# Binding a helix and loop on a Shewanella phage integrase

How can a small protein grip a surface that mixes oily side chains with polar and charged ones? This site on a phage integrase from Shewanella offers leucines and a tyrosine among glutamines, serines, a histidine and an arginine. Covering nonpolar groups releases water, but any polar group buried along the way needs a new partner.

Target sequence: MFYVYGVSMTLARKVAKKKCSTHDGVHPNRRLLTPEEYQAKLDEMTAERYKKMKPQRLSHSLSTPSLCSQYIALANTQEAHRDLHVRYRKSTGKTNPKTRKEIFSWVVYTGGLAA

Starting binder, a 64-residue minibinder: SNNFDPAAMRRFLKGLSLRQLIRLFRALRRSFKRTGSFTPKQMAEITRVFVEVIKNARAGEDDQ

All structures and outcomes here come from a computer model and have not been checked by experiment. Each variant is compared with the baseline, the best design up to that point.

## Helix 2 and its neighbors

What follows from R23→H + S31→D, both in binder helix 2?

The pair is predicted to impair binding severely, leaving no reliable pose. In the baseline, R23 hydrogen-bonds to target S63, while S31 sits against target S59 and Y71 and bonds to the backbone of H60. Histidine may be too short for the first role, and aspartate may bring charge into a snug spot.

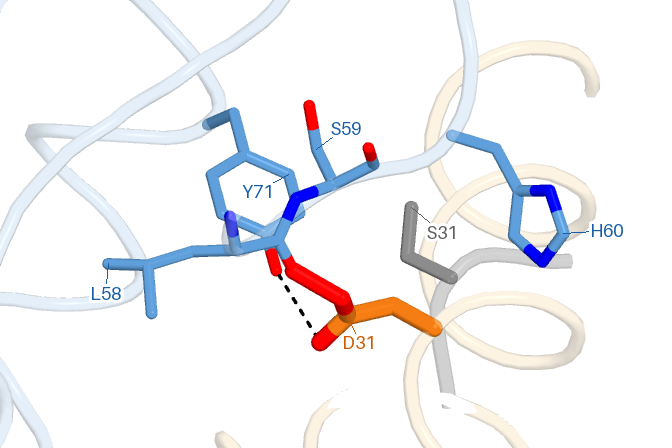
S31→D near target L58, S59, H60 and Y71, with the old side chain in gray, the new one in orange and target residues in blue. Only one of the repeated predictions is pictured each time, with dashes for its possible hydrogen bonds; the description keeps to bonds found in a majority of the models.

How does the binder respond to A8→L + L24→M, in helices 1 and 2?

The predicted effect is strongly negative, and the model cannot place the binder confidently. Binder A8 only grazes target T77, whereas L24 nestles among target L67, Q70, Y71 and L74. Flexible methionine may fill that space less well, although the larger residue at position 8 could also contribute.

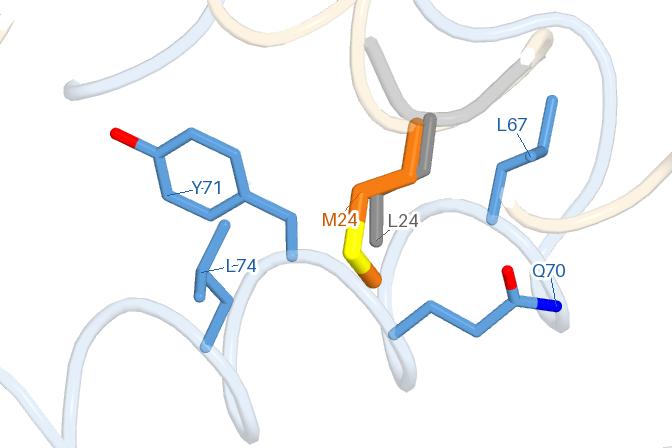
L24→M beside target L67, Q70, Y71 and L74.

What about F12→L in helix 1, with L24→G + T35→L in helix 2?

This variant is heavily disfavored by the calculation, with no dependable pose. Binder F12 normally covers target Q70, A73 and L74, and leucine offers less surface. Glycine removes the side chain at position 24, while leucine at 35 lacks the hydroxyl that likely bonds to the backbone of target L58. Any of these could be costly.

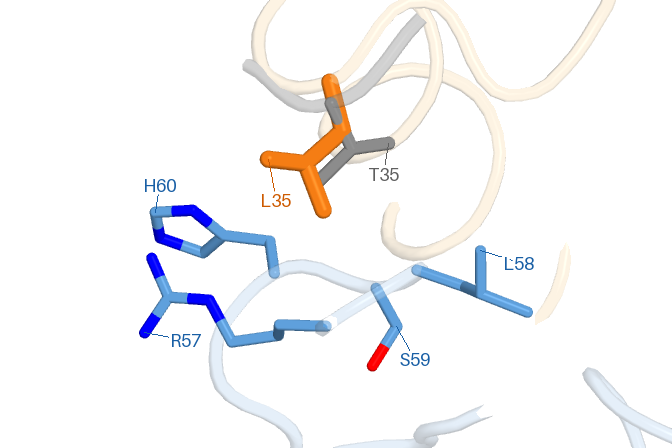
T35→L beside target R57, L58, S59 and H60.

How does R23→F + R34→N, again in helix 2, compare?

It is expected to hurt binding. Binder F23 gives up the hydrogen bond to target S63 and merely brushes L67. Binder N34 still rests on target H60 and no longer puts a positive charge near R57, but any relief is evidently outweighed. Binder F38 also loses its hold on target A75 and Q78.

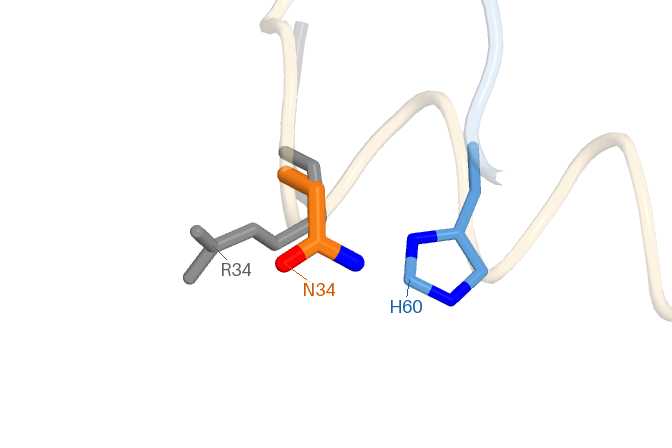
R34→N beside target H60.

## The binder's loops and helical faces

What happens with F4→T + A27→K + F38→S, spanning two loops and helix 2?

These changes are predicted to diminish binding sharply, and the pose becomes uncertain. Binder F4 and F38 both lean on target Q78, with F38 also reaching A75, and small polar residues probably cannot replace those rings. Binder A27 lies just within reach of target L62, L67 and Y71, an oily setting that may suit lysine poorly.

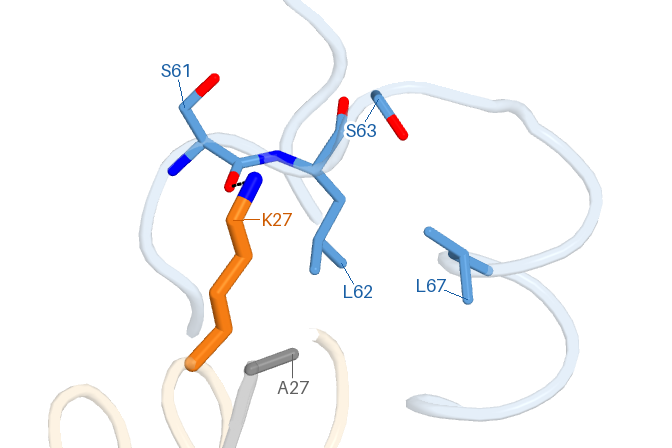
A27→K beside target S61, L62, S63 and L67.

Where does F12→S + L24→T, in helices 1 and 2, leave the design?

The calculation strongly disfavors it and finds no convincing arrangement. Both binder positions become smaller and more polar, which probably strips nonpolar cover from the target helix around Q70 and L74.

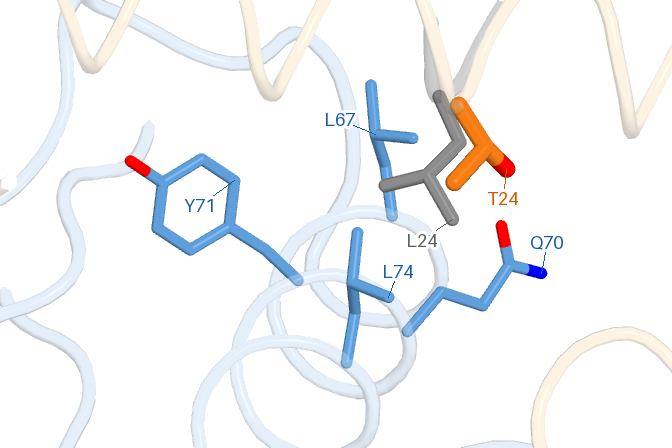
L24→T overlaid on the baseline's pose, beside target L67, Q70, Y71 and L74.

What is the effect of L16→H + R30→N + I46→K, in a loop, helix 2 and helix 3?

The set is expected to hurt greatly, with no trustworthy pose. In the baseline, binder L16 touches target Q70, I46 touches Q78, and R30 both rests on and hydrogen-bonds to H60. Making two hydrophobic residues polar could disturb the interface or the binder's own core, but the causes cannot be separated.

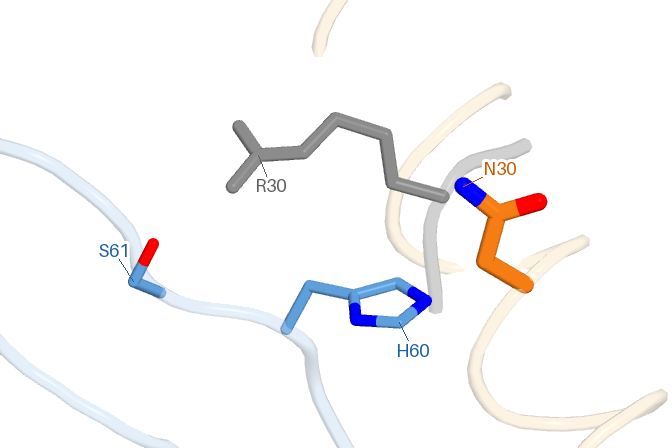
R30→N beside target H60 and S61.

## Charged and nonpolar positions along the interface

How does N2→D + R34→K, in the opening loop and helix 2, fare?

It is predicted to improve binding and becomes the baseline. Binder N2 skimmed target Q78 and E79, while D2 has no lasting contact. Binder K34 keeps the contact with target H60 and, though still positive, no longer sits close to R57. The backbone of binder G36 gains a hydrogen bond to target K14, while binder L24 slips off target L74. Reduced repulsion may contribute, but neither change is tested alone.

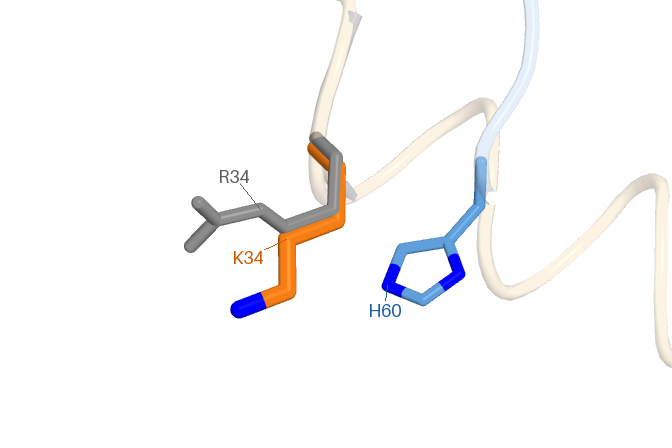
R34→K beside target H60.

What comes of F12→R + L24→I + Q42→R, one change in each helix?

The predicted effect is very negative, and no clear pose emerges. Arginine puts charge where binder F12 met target A73 and L74, and isoleucine reshapes the side chain facing target L67, Q70 and Y71. Binder Q42 had hydrogen-bonded to target E79. Arginine could in principle pair with that acid, but it does not rescue this variant.

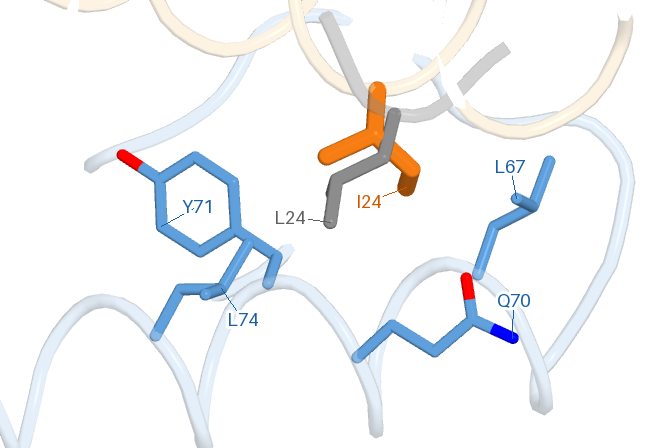
L24→I beside target L67, Q70, Y71 and L74.

And A8→K + R30→E + E45→R, also spread across the three helices?

This combination is predicted to boost binding, so it is carried forward as the baseline. Binder K8 now lies against target T77, which alanine hardly reached. Binder R45 hydrogen-bonds to target Q78, including its backbone, where glutamate had no steady partner. Binder E30 stays on target H60 without arginine's hydrogen bond, and binder F38 shifts from target Q78 to Y71. The longer reach at positions 8 and 45 is a plausible explanation, though the credit belongs to the set.

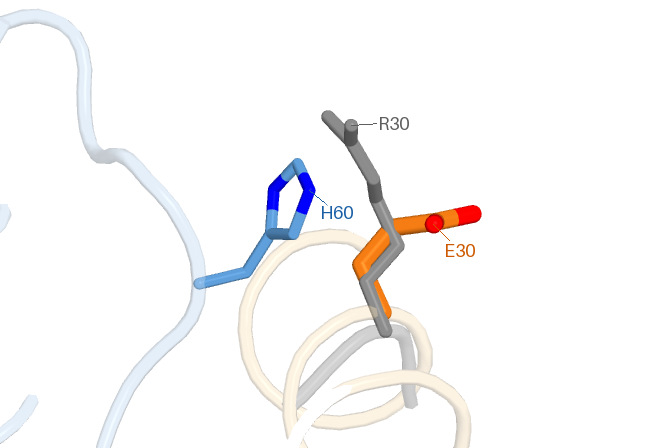
R30→E beside target H60.

## Around the target's helix

What does M9→F in helix 1 do alongside Q42→S + R45→E in helix 3?

The variant is predicted to impair binding greatly, and its placement is unreliable. Binder M9 had fitted against target L74 and T77, where a rigid ring may be awkward. Serine is probably too short for Q42's hydrogen bonds to target T10 and E79, and glutamate cannot donate R45's bonds to target Q78.

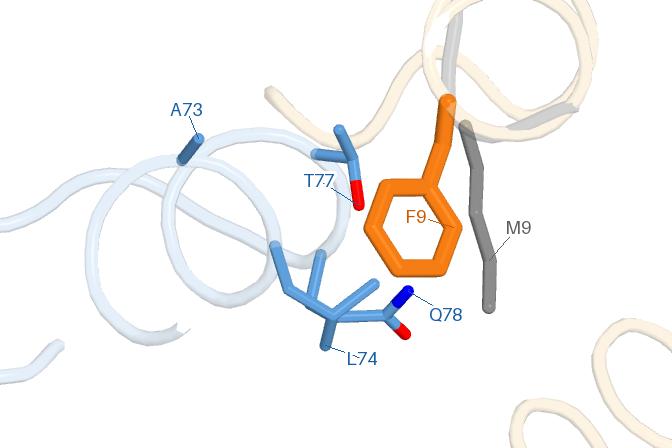
M9→F overlaid on the baseline's pose, beside target A73, L74, T77 and Q78.

How does M9→Q + L24→M, in helices 1 and 2, turn out?

It is expected to hurt substantially. Binder Q9 keeps target L74 but loses T77, and binder R45 loses its bond to the backbone of target Q78. Yet binder M24 retains leucine's contacts and adds target L74, and binder F38 regains target Q78. The contacts hardly explain so large a drop, though polar glutamine against a leucine may play a part.

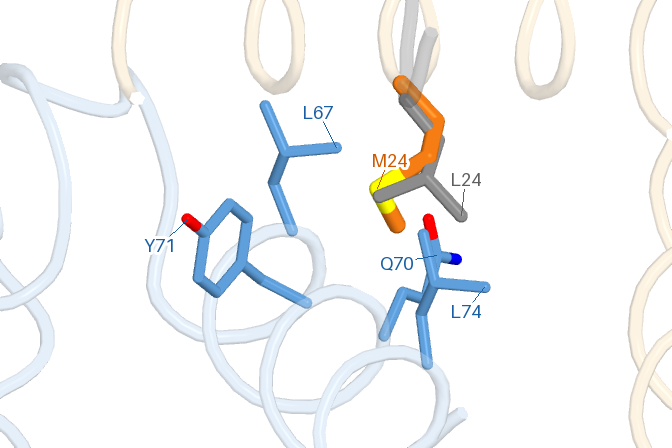
L24→M beside target L67, Q70, Y71 and L74.

What results from Q20→A + E30→S in helix 2?

Predicted binding is essentially unchanged, and the baseline stays. Binder position 20 only skirts target Q70 with either residue, and S30 touches target H60 as glutamate did. Binder S31 loses a hydrogen bond to target Y71 at little apparent cost. A negative charge at position 30 therefore seems dispensable.

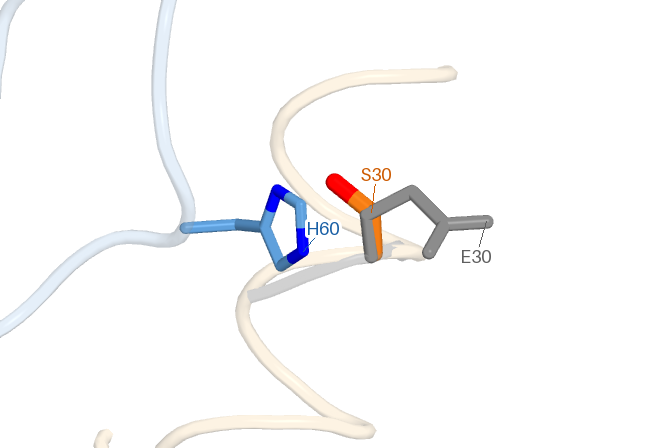
E30→S beside target H60.

## The edges of the site

How about F4→Q + A27→Y, in the opening loop and helix 2?

The calculation disfavors this pair. Binder Y27 makes new contacts, packing against target L62 and L67 and hydrogen-bonding to S63, and binder M9 reaches target Q78. However, Q4 touches Q78 without F4's backbone hydrogen bond, and binder D5 loses its backbone bond to target T77. Binder L16 also leaves target Q70, and binder S31 loses its bond to Y71. The bulky tyrosine may displace the binder, or glutamine may loosen the loop.

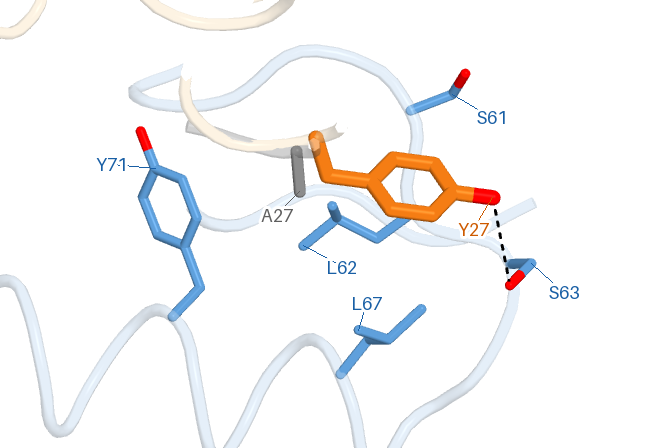
A27→Y beside target S61, L62, S63, L67 and Y71.

What is the outcome of K8→R + T39→L, in helix 1 and the loop after helix 2?

The predicted effect is neutral, so neither change is kept. Binder R8 retains target T77 and adds a hydrogen bond to the backbone of N76. Binder L39 settles on target T10, which threonine scarcely met, and binder N3 engages target E79. These peripheral gains may only repay the cost of displacing water.

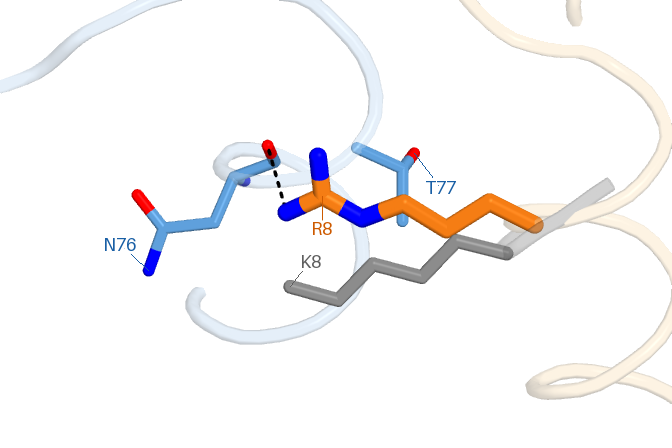
K8→R beside target N76 and T77.

What happens under F12→M + L24→I + K34→I, in helices 1 and 2?

The changes are predicted to diminish binding markedly. Binder M12 retains target A73 but loses Q70 and L74, although binder I24 and L13 now reach L74. Binder I34 still touches target H60, while binder L16 leaves Q70 and S31 loses its bond to Y71. Hydrophobicity alone seems insufficient, perhaps because the shapes of the original residues matter.

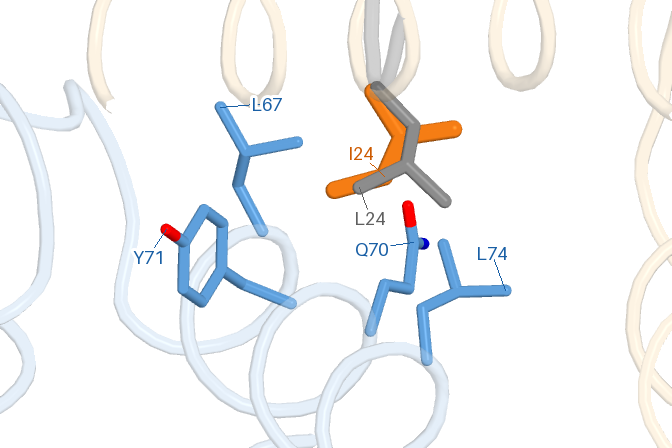
L24→I beside target L67, Q70, Y71 and L74.

## What this target wants

The best design carries N2→D + A8→K + R30→E + R34→K + E45→R. It is predicted to bind far better than the start, with a confidently modelled interface.

Final sequence: SDNFDPAKMRRFLKGLSLRQLIRLFRALRESFKKTGSFTPKQMARITRVFVEVIKNARAGEDDQ

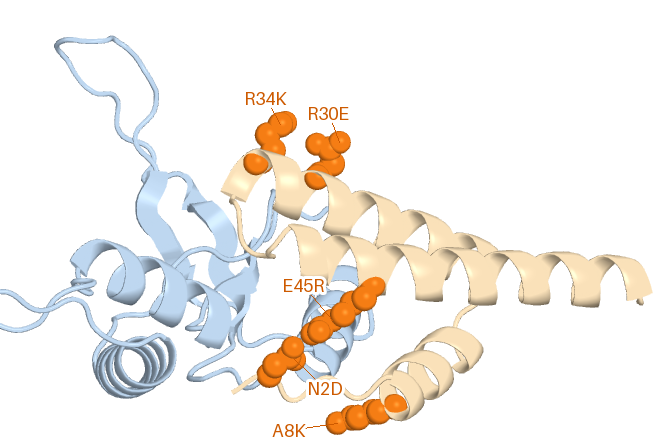
The final complex, with the target in pale blue, the binder in pale orange and side chains that differ from the start as orange spheres.

The predictions favor a closely fitted nonpolar face against the target helix from L67 to Q78, built from binder M9, F12, L16, L24, L28, F38, I46 and F50. Every variant replacing M9, F12 or L24 fares much worse, even with similar residues, though none isolates a single position.

Along the target loop from L58 to S63, they favor keeping the hydrogen bonds of binder R23, T35 and the small S31, with lysine at 34. Position 30 accepts glutamate or serine. Near target T77 to E79, the favored arrangement combines backbone bonds from binder F4 and D5, a long basic residue at 8, and the hydrogen-bonding side chains of Q42 and R45.

The predictions argue against shrinking or adding charge to the nonpolar face and, more tentatively, against bulk at position 27 or arginine near target R57. Extra contacts are not enough to earn a predicted gain, especially when existing ones are lost.